The target is an Hpt domain-containing protein from Flavobacteriia.

Target sequence: MSDNIPQEKLYDLQIIHQMCRGNHDQVEKMVAVFIIEVSKTIGDIESALSEKDFSRIKNLAHKVKPTLNYFGTVSLEKEVIEVESLLSKDFNINELQSKIATISDISKKVVDQLKSHFNL

Starting minibinder sequence: DKEVKKKAQKVLNKLKKGIEKVESGEETDEDIVEDIIDDILEDVSESDFDMNFYIEVFKGINKLKDKFKNAAPKKLETGDSLYNSVLERA

All structures and effects on binding described here were computed by structure prediction rather than measured.

The first step changed the binder's Ser47, in a loop, to Gln and Tyr54, in helix 3, to His. Predicted binding was essentially unchanged. Neither the starting design nor the variant could be placed reliably on the target, so there were no contacts to compare, and the starting design remained the baseline.

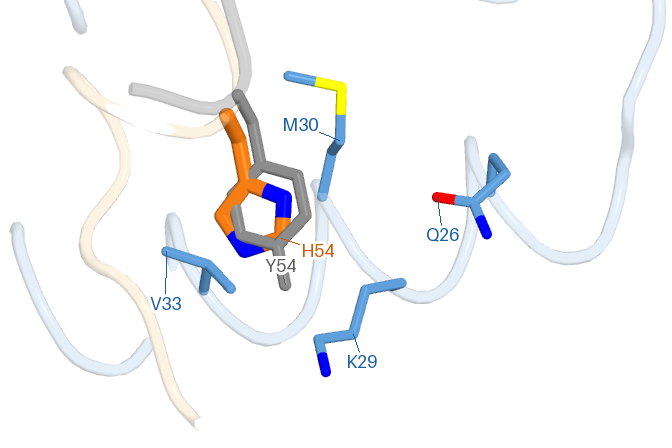
Tyr54 to His near the target's Lys29, Met30 and Val33, with the old side chain in gray, the new one in orange and target residues in blue. Each close-up shows one of several predicted models, with close polar atoms joined by dashes; the text follows the consensus of the predictions, so the two can differ.

Asn52 to Met and Phe58 to Trp, both in helix 3, came out ahead in the prediction and gave the new baseline. The binder now adopted a defined position, with Met52 against the target's Pro66 and Tyr70, and Trp58 against its Met19, Cys20, Gln26 and Met30. Both substitutions added nonpolar surface, which plausibly suited these largely hydrophobic patches, although their contributions could not be separated.

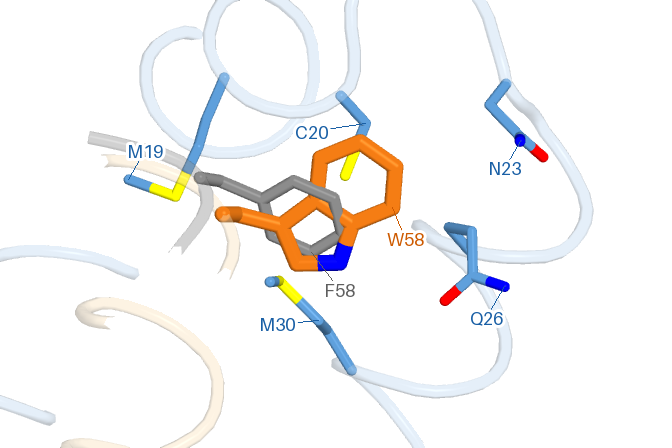
Phe58 to Trp, with the target's Met19, Cys20, Gln26 and Met30.

Ser45 to Gln in helix 2, together with Lys65 to Asp in helix 3, was predicted to weaken binding and was not kept. The old side chains had grazed the target's Lys29 and Arg21, respectively, whereas neither replacement made a lasting contact. The binder also shifted, bringing its Lys69 near the target's Arg21, where repulsion between positive charges may have contributed.

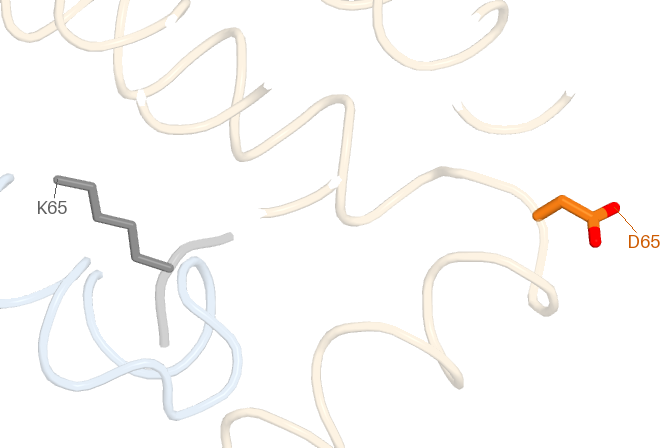
Lys65 to Asp, with the old binder laid onto the new pose and no target residue close enough to draw.

Lys59 to Phe, in helix 3, was predicted to destabilize the complex severely. Lysine had formed a hydrogen bond to the target's Tyr70, which a phenyl ring cannot replace, and the variant had no reliable binding position. The site probably needed a flexible side chain with a polar tip, and Lys59 stayed.

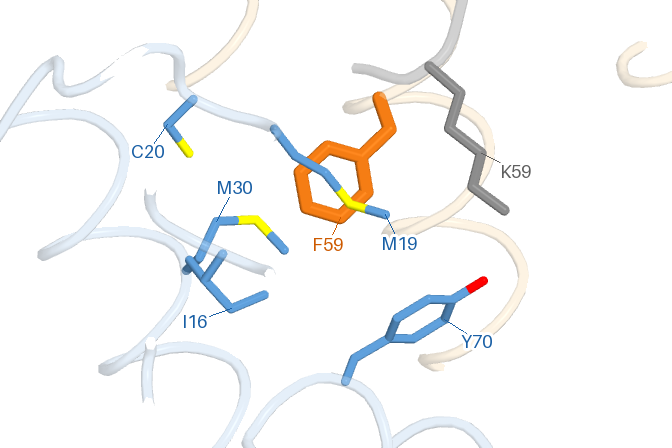
Lys59 to Phe, with the target's Ile16, Met19 and Tyr70.

The next step combined Ser45 to Trp, Tyr54 to Asp and Asp66 to Tyr. It came out far behind in the prediction and was discarded, having lost any defined placement. In the baseline, Ser45 had only brushed the target, but Tyr54 had rested on the target's Lys29, Met30 and Val33, and Asp66, in helix 3, had formed a salt bridge with its Arg21. Putting a charge on a nonpolar patch and breaking an ion pair were both plausible causes.

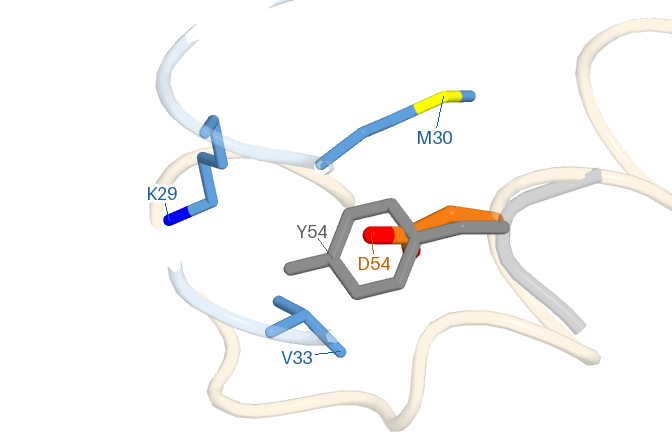
Tyr54 to Asp, with the variant laid onto the earlier pose beside the target's Lys29, Met30 and Val33.

With Ser45 to Ala and Lys59 to Phe, predicted affinity was much lower, and the baseline stood. The hydrogen bond to the target's Tyr70 was again removed, and the binder could not be placed with confidence. Phe59 alone had done the same, so the alanine evidently offered no rescue.

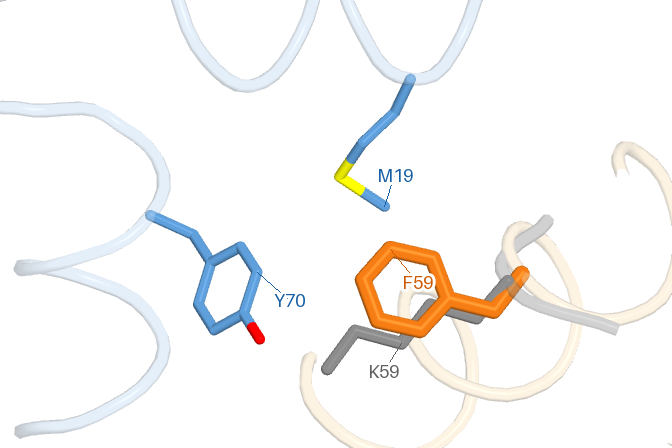
Lys59 to Phe, with the target's Met19 and Tyr70.

Ala72 to Gln left predicted binding about where it was and was not carried forward. This loop position made no consistent contact with the target as either residue, so the added amide apparently had nothing to engage.

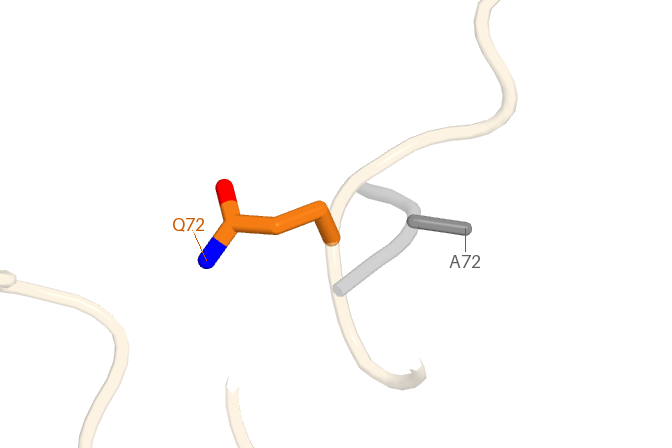
Ala72 to Gln, with the old binder laid onto the new pose and no target residue within drawing range.

Phe49 to Tyr, in the loop before helix 3, and Lys59 to Trp were together predicted to impair binding greatly and were dropped. No dependable binding position remained. Phe49 had only skimmed the target's Val33, while Lys59 had supplied the hydrogen bond to its Tyr70. Given the result with Phe59, another bulky ring there was the likelier cause, though the tyrosine could not be excluded.

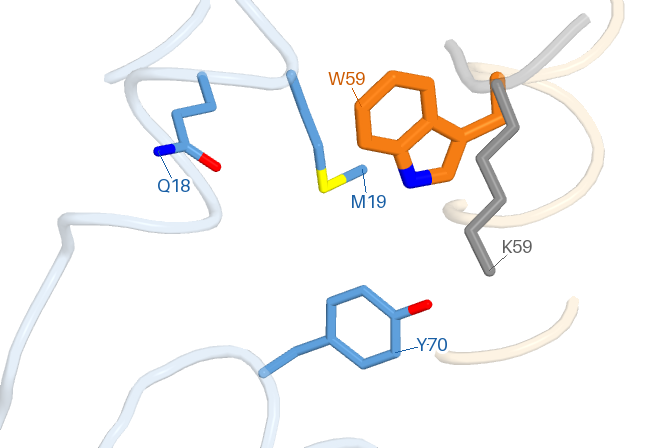
Lys59 to Trp, with the target's Gln18, Met19 and Tyr70.

Met51 to Phe, in helix 3, was predicted to strengthen binding and joined the baseline. Methionine had lain against the target's Met30, Val33, Phe34, Thr67 and Phe71, with a backbone hydrogen bond to its Glu37. Phenylalanine preserved all of these and also reached the target's Tyr70, suggesting that a rigid ring filled this aromatic-lined pocket better. Nearby, contact with the target's Met30 passed from the binder's Trp58 to its Ile55.

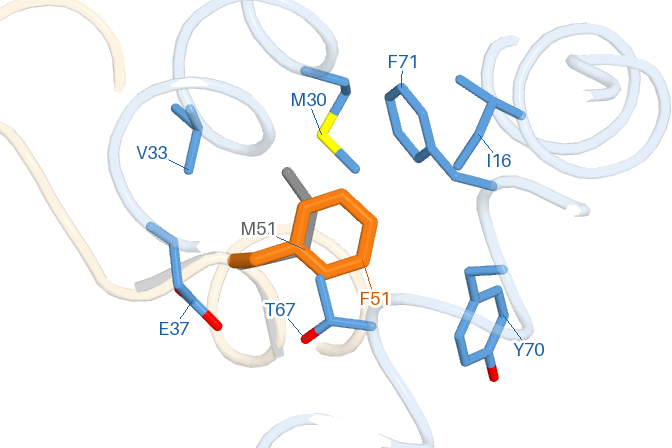
Met51 to Phe, with the target's Met30, Val33, Glu37, Thr67, Tyr70 and Phe71.

Ile55 to Val and Glu56 to Lys, both in helix 3, were predicted to stabilize the complex, and both were kept. The smaller valine still touched the target's Met19 and Tyr70 but no longer its Met30, while position 56 had no persistent contact before or after. The binder's Trp58 left the target's Cys20 and gained a hydrogen bond to its Gln26. The helix may have settled more comfortably, but the gain could not be assigned to either substitution.

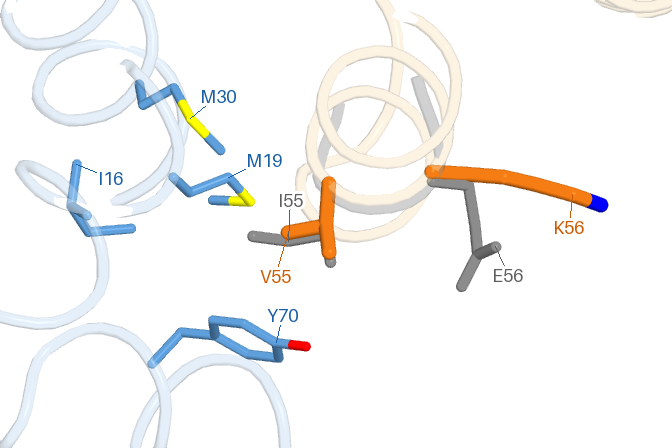
Ile55 to Val and Glu56 to Lys, with the target's Ile16, Met19, Met30 and Tyr70.

Phe49 to Ile with Phe51 to Tyr fell far behind the baseline in the prediction and was set aside. The binder's placement became uncertain. Phe49 had been marginal to the interface, but Phe51 had occupied the hydrophobic pocket, where it also touched the target's Ile16. Burying a hydroxyl group there could have been costly, although Ile49 may have shared responsibility.

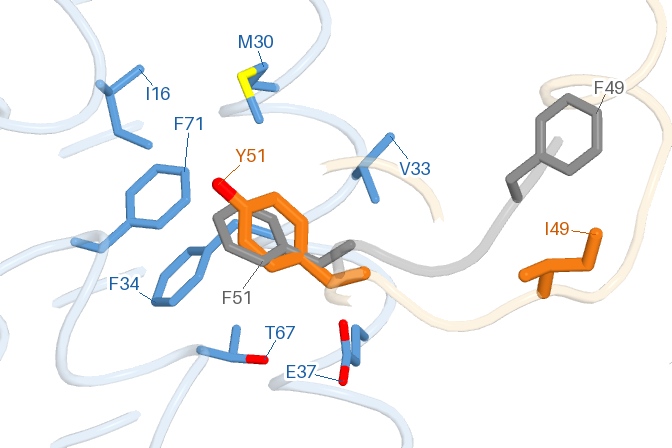
Phe49 to Ile and Phe51 to Tyr, with the target's Ile16, Met30, Val33, Phe34 and Phe71.

Asn62 to Asp, in helix 3, was predicted to weaken binding sharply, so asparagine was retained. It had lain against the target's Arg21 and formed hydrogen bonds to both that residue and the backbone of the target's Met19. Aspartate made a salt bridge with Arg21 instead but lost the backbone bond, probably because it lacks the amide's hydrogen donor. The binder's Phe51 also lost touch with the target's Phe34, and Trp58 lost its bond to the target's Gln26.

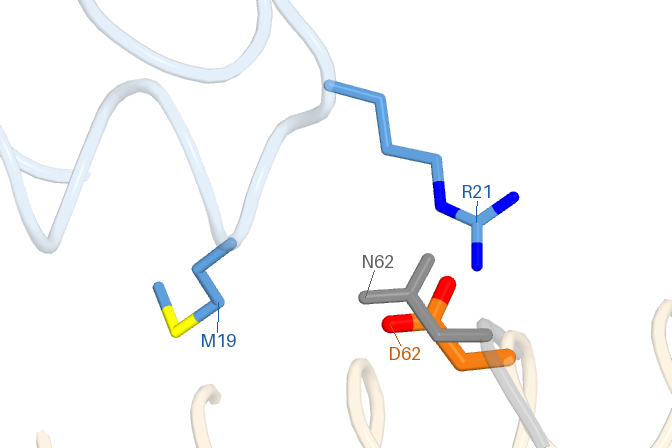
Asn62 to Asp, with the target's Met19 and Arg21.

For Leu41 to Phe, in helix 2, combined with Phe49 to Ile, predicted affinity was far lower, and neither was adopted. Position 41 made no steady contact in either form, and position 49 lost its slight touch on the target's Val33. Elsewhere, the binder's Phe51 and Tyr54 lost packing against the target's Phe34 and Lys29, respectively, while Tyr54 and Trp58 found new partners. The effect may have been indirect, as these mixed changes did not explain its size.

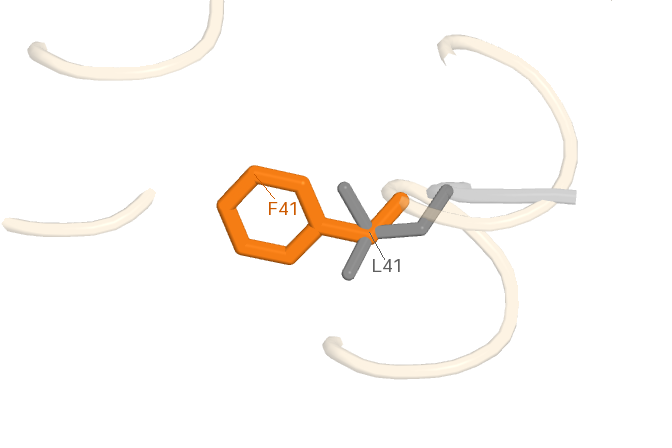
Leu41 to Phe, with the old binder laid onto the new pose and no target residue near enough to show.

Ser45 to Asp came out behind in the prediction, leaving the baseline unchanged. Serine made no regular target contact in this baseline, and aspartate only grazed the target's Gln26 and Lys29, forming no salt bridge. These contacts did not account for the decline.

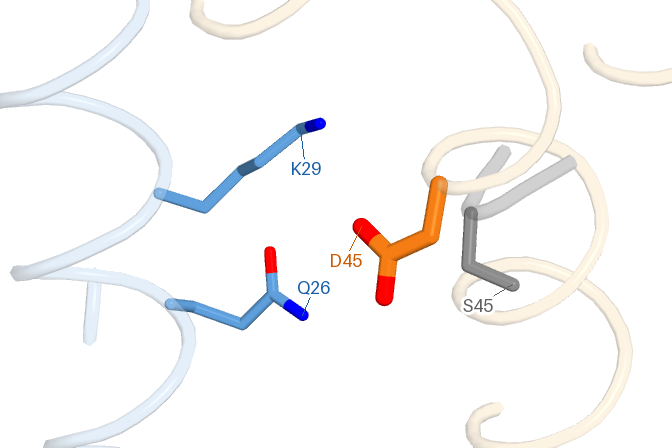
Ser45 to Asp, with the target's Gln26 and Lys29.

Phe51 to Tyr and Asn62 to Asp together were predicted to destabilize the complex greatly and were not retained. They altered both the ring in the hydrophobic pocket and the amide bonded to the target's Met19 and Arg21. Asp62 alone had preserved a defined binding position, whereas this pair did not, suggesting an additional penalty from Tyr51.

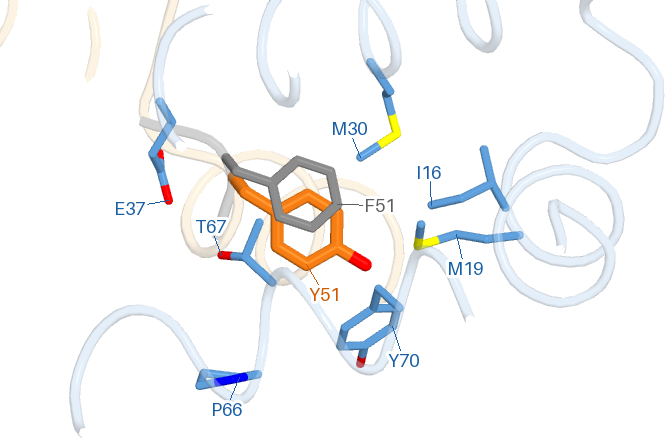
Phe51 to Tyr, with the variant laid onto the earlier pose beside the target's Ile16, Met30, Thr67 and Tyr70.

Phe51 to His with Met52 to Leu was predicted to impair binding severely, and the baseline held. The variant could not be positioned reliably. The smaller, more polar histidine may have filled the pocket poorly, and branched leucine may not have reproduced methionine's fit against the target's Pro66 and Tyr70.

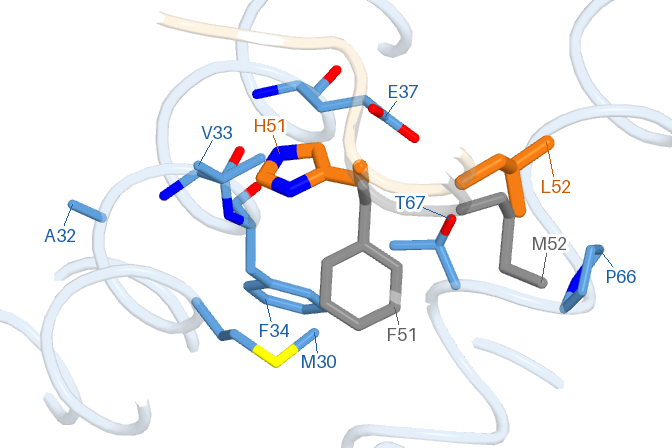
Phe51 to His and Met52 to Leu, with the variant laid onto the earlier pose beside the target's Val33, Phe34, Pro66 and Thr67.

Trp58 to Ile, Lys69 to Val and Tyr83 to Phe were together predicted to improve binding, and all were kept. Isoleucine gave up tryptophan's hydrogen bond to the target's Gln26 but still lay against that residue and Met19, and it also reached Met30. The binder's Lys59 gained contact with the target's Met19, while Asn62 lost its hydrogen bond to the target's Arg21. Positions 69, in helix 3, and 83, in helix 4, made no sustained contact before or after. Closer nonpolar packing was a plausible explanation, but no variant isolated Ile58.

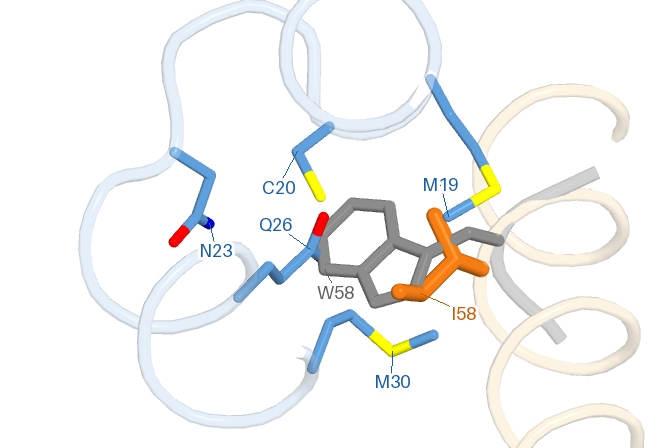
Trp58 to Ile, with the target's Met19, Cys20, Gln26 and Met30.

This design was the best overall, with a confidently modelled interface and predicted binding far stronger than at the start. It carried Phe51, Met52, Val55, Lys56, Ile58, Val69 and Phe83.

Final sequence: DKEVKKKAQKVLNKLKKGIEKVESGEETDEDIVEDIIDDILEDVSESDFDFMFYVKVIKGINKLKDKFVNAAPKKLETGDSLFNSVLERA

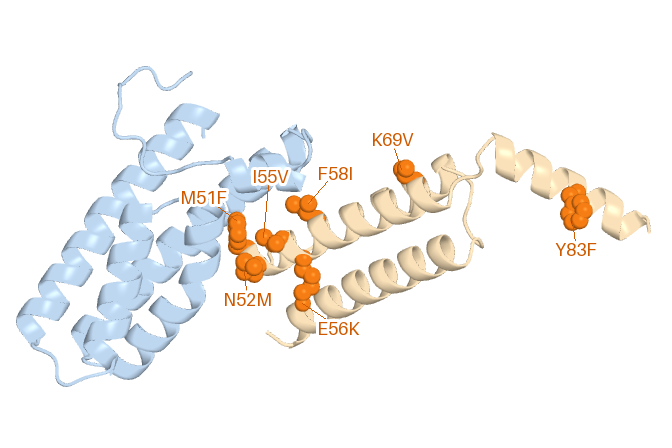
The whole final complex, with the target in pale blue, the binder in pale orange and side chains differing from the start as orange spheres.

For this target, the predictions favored an interface carried by one face of the binder's helix 3. Position 51 preferred a nonpolar aromatic ring in the pocket formed by the target's Met30, Val33, Phe34, Thr67, Tyr70 and Phe71. Around it, the best design placed Met52 on the target's Pro66 and Tyr70, Tyr54 across its Lys29, Met30 and Val33, and compact aliphatic side chains at 55 and 58 against its Met19. Polar contacts completed the face: Lys59 bonded to the target's Tyr70, the neutral amide of Asn62 to its Met19 backbone, and acidic Asp66 to its Arg21.

The predictions argued against aromatic residues at binder position 59 and aspartate at 62 or 45. Less directly, because the evidence came from combined substitutions, they also disfavored polar rings at 51, isoleucine at 49, and giving up Tyr54 and Asp66 together.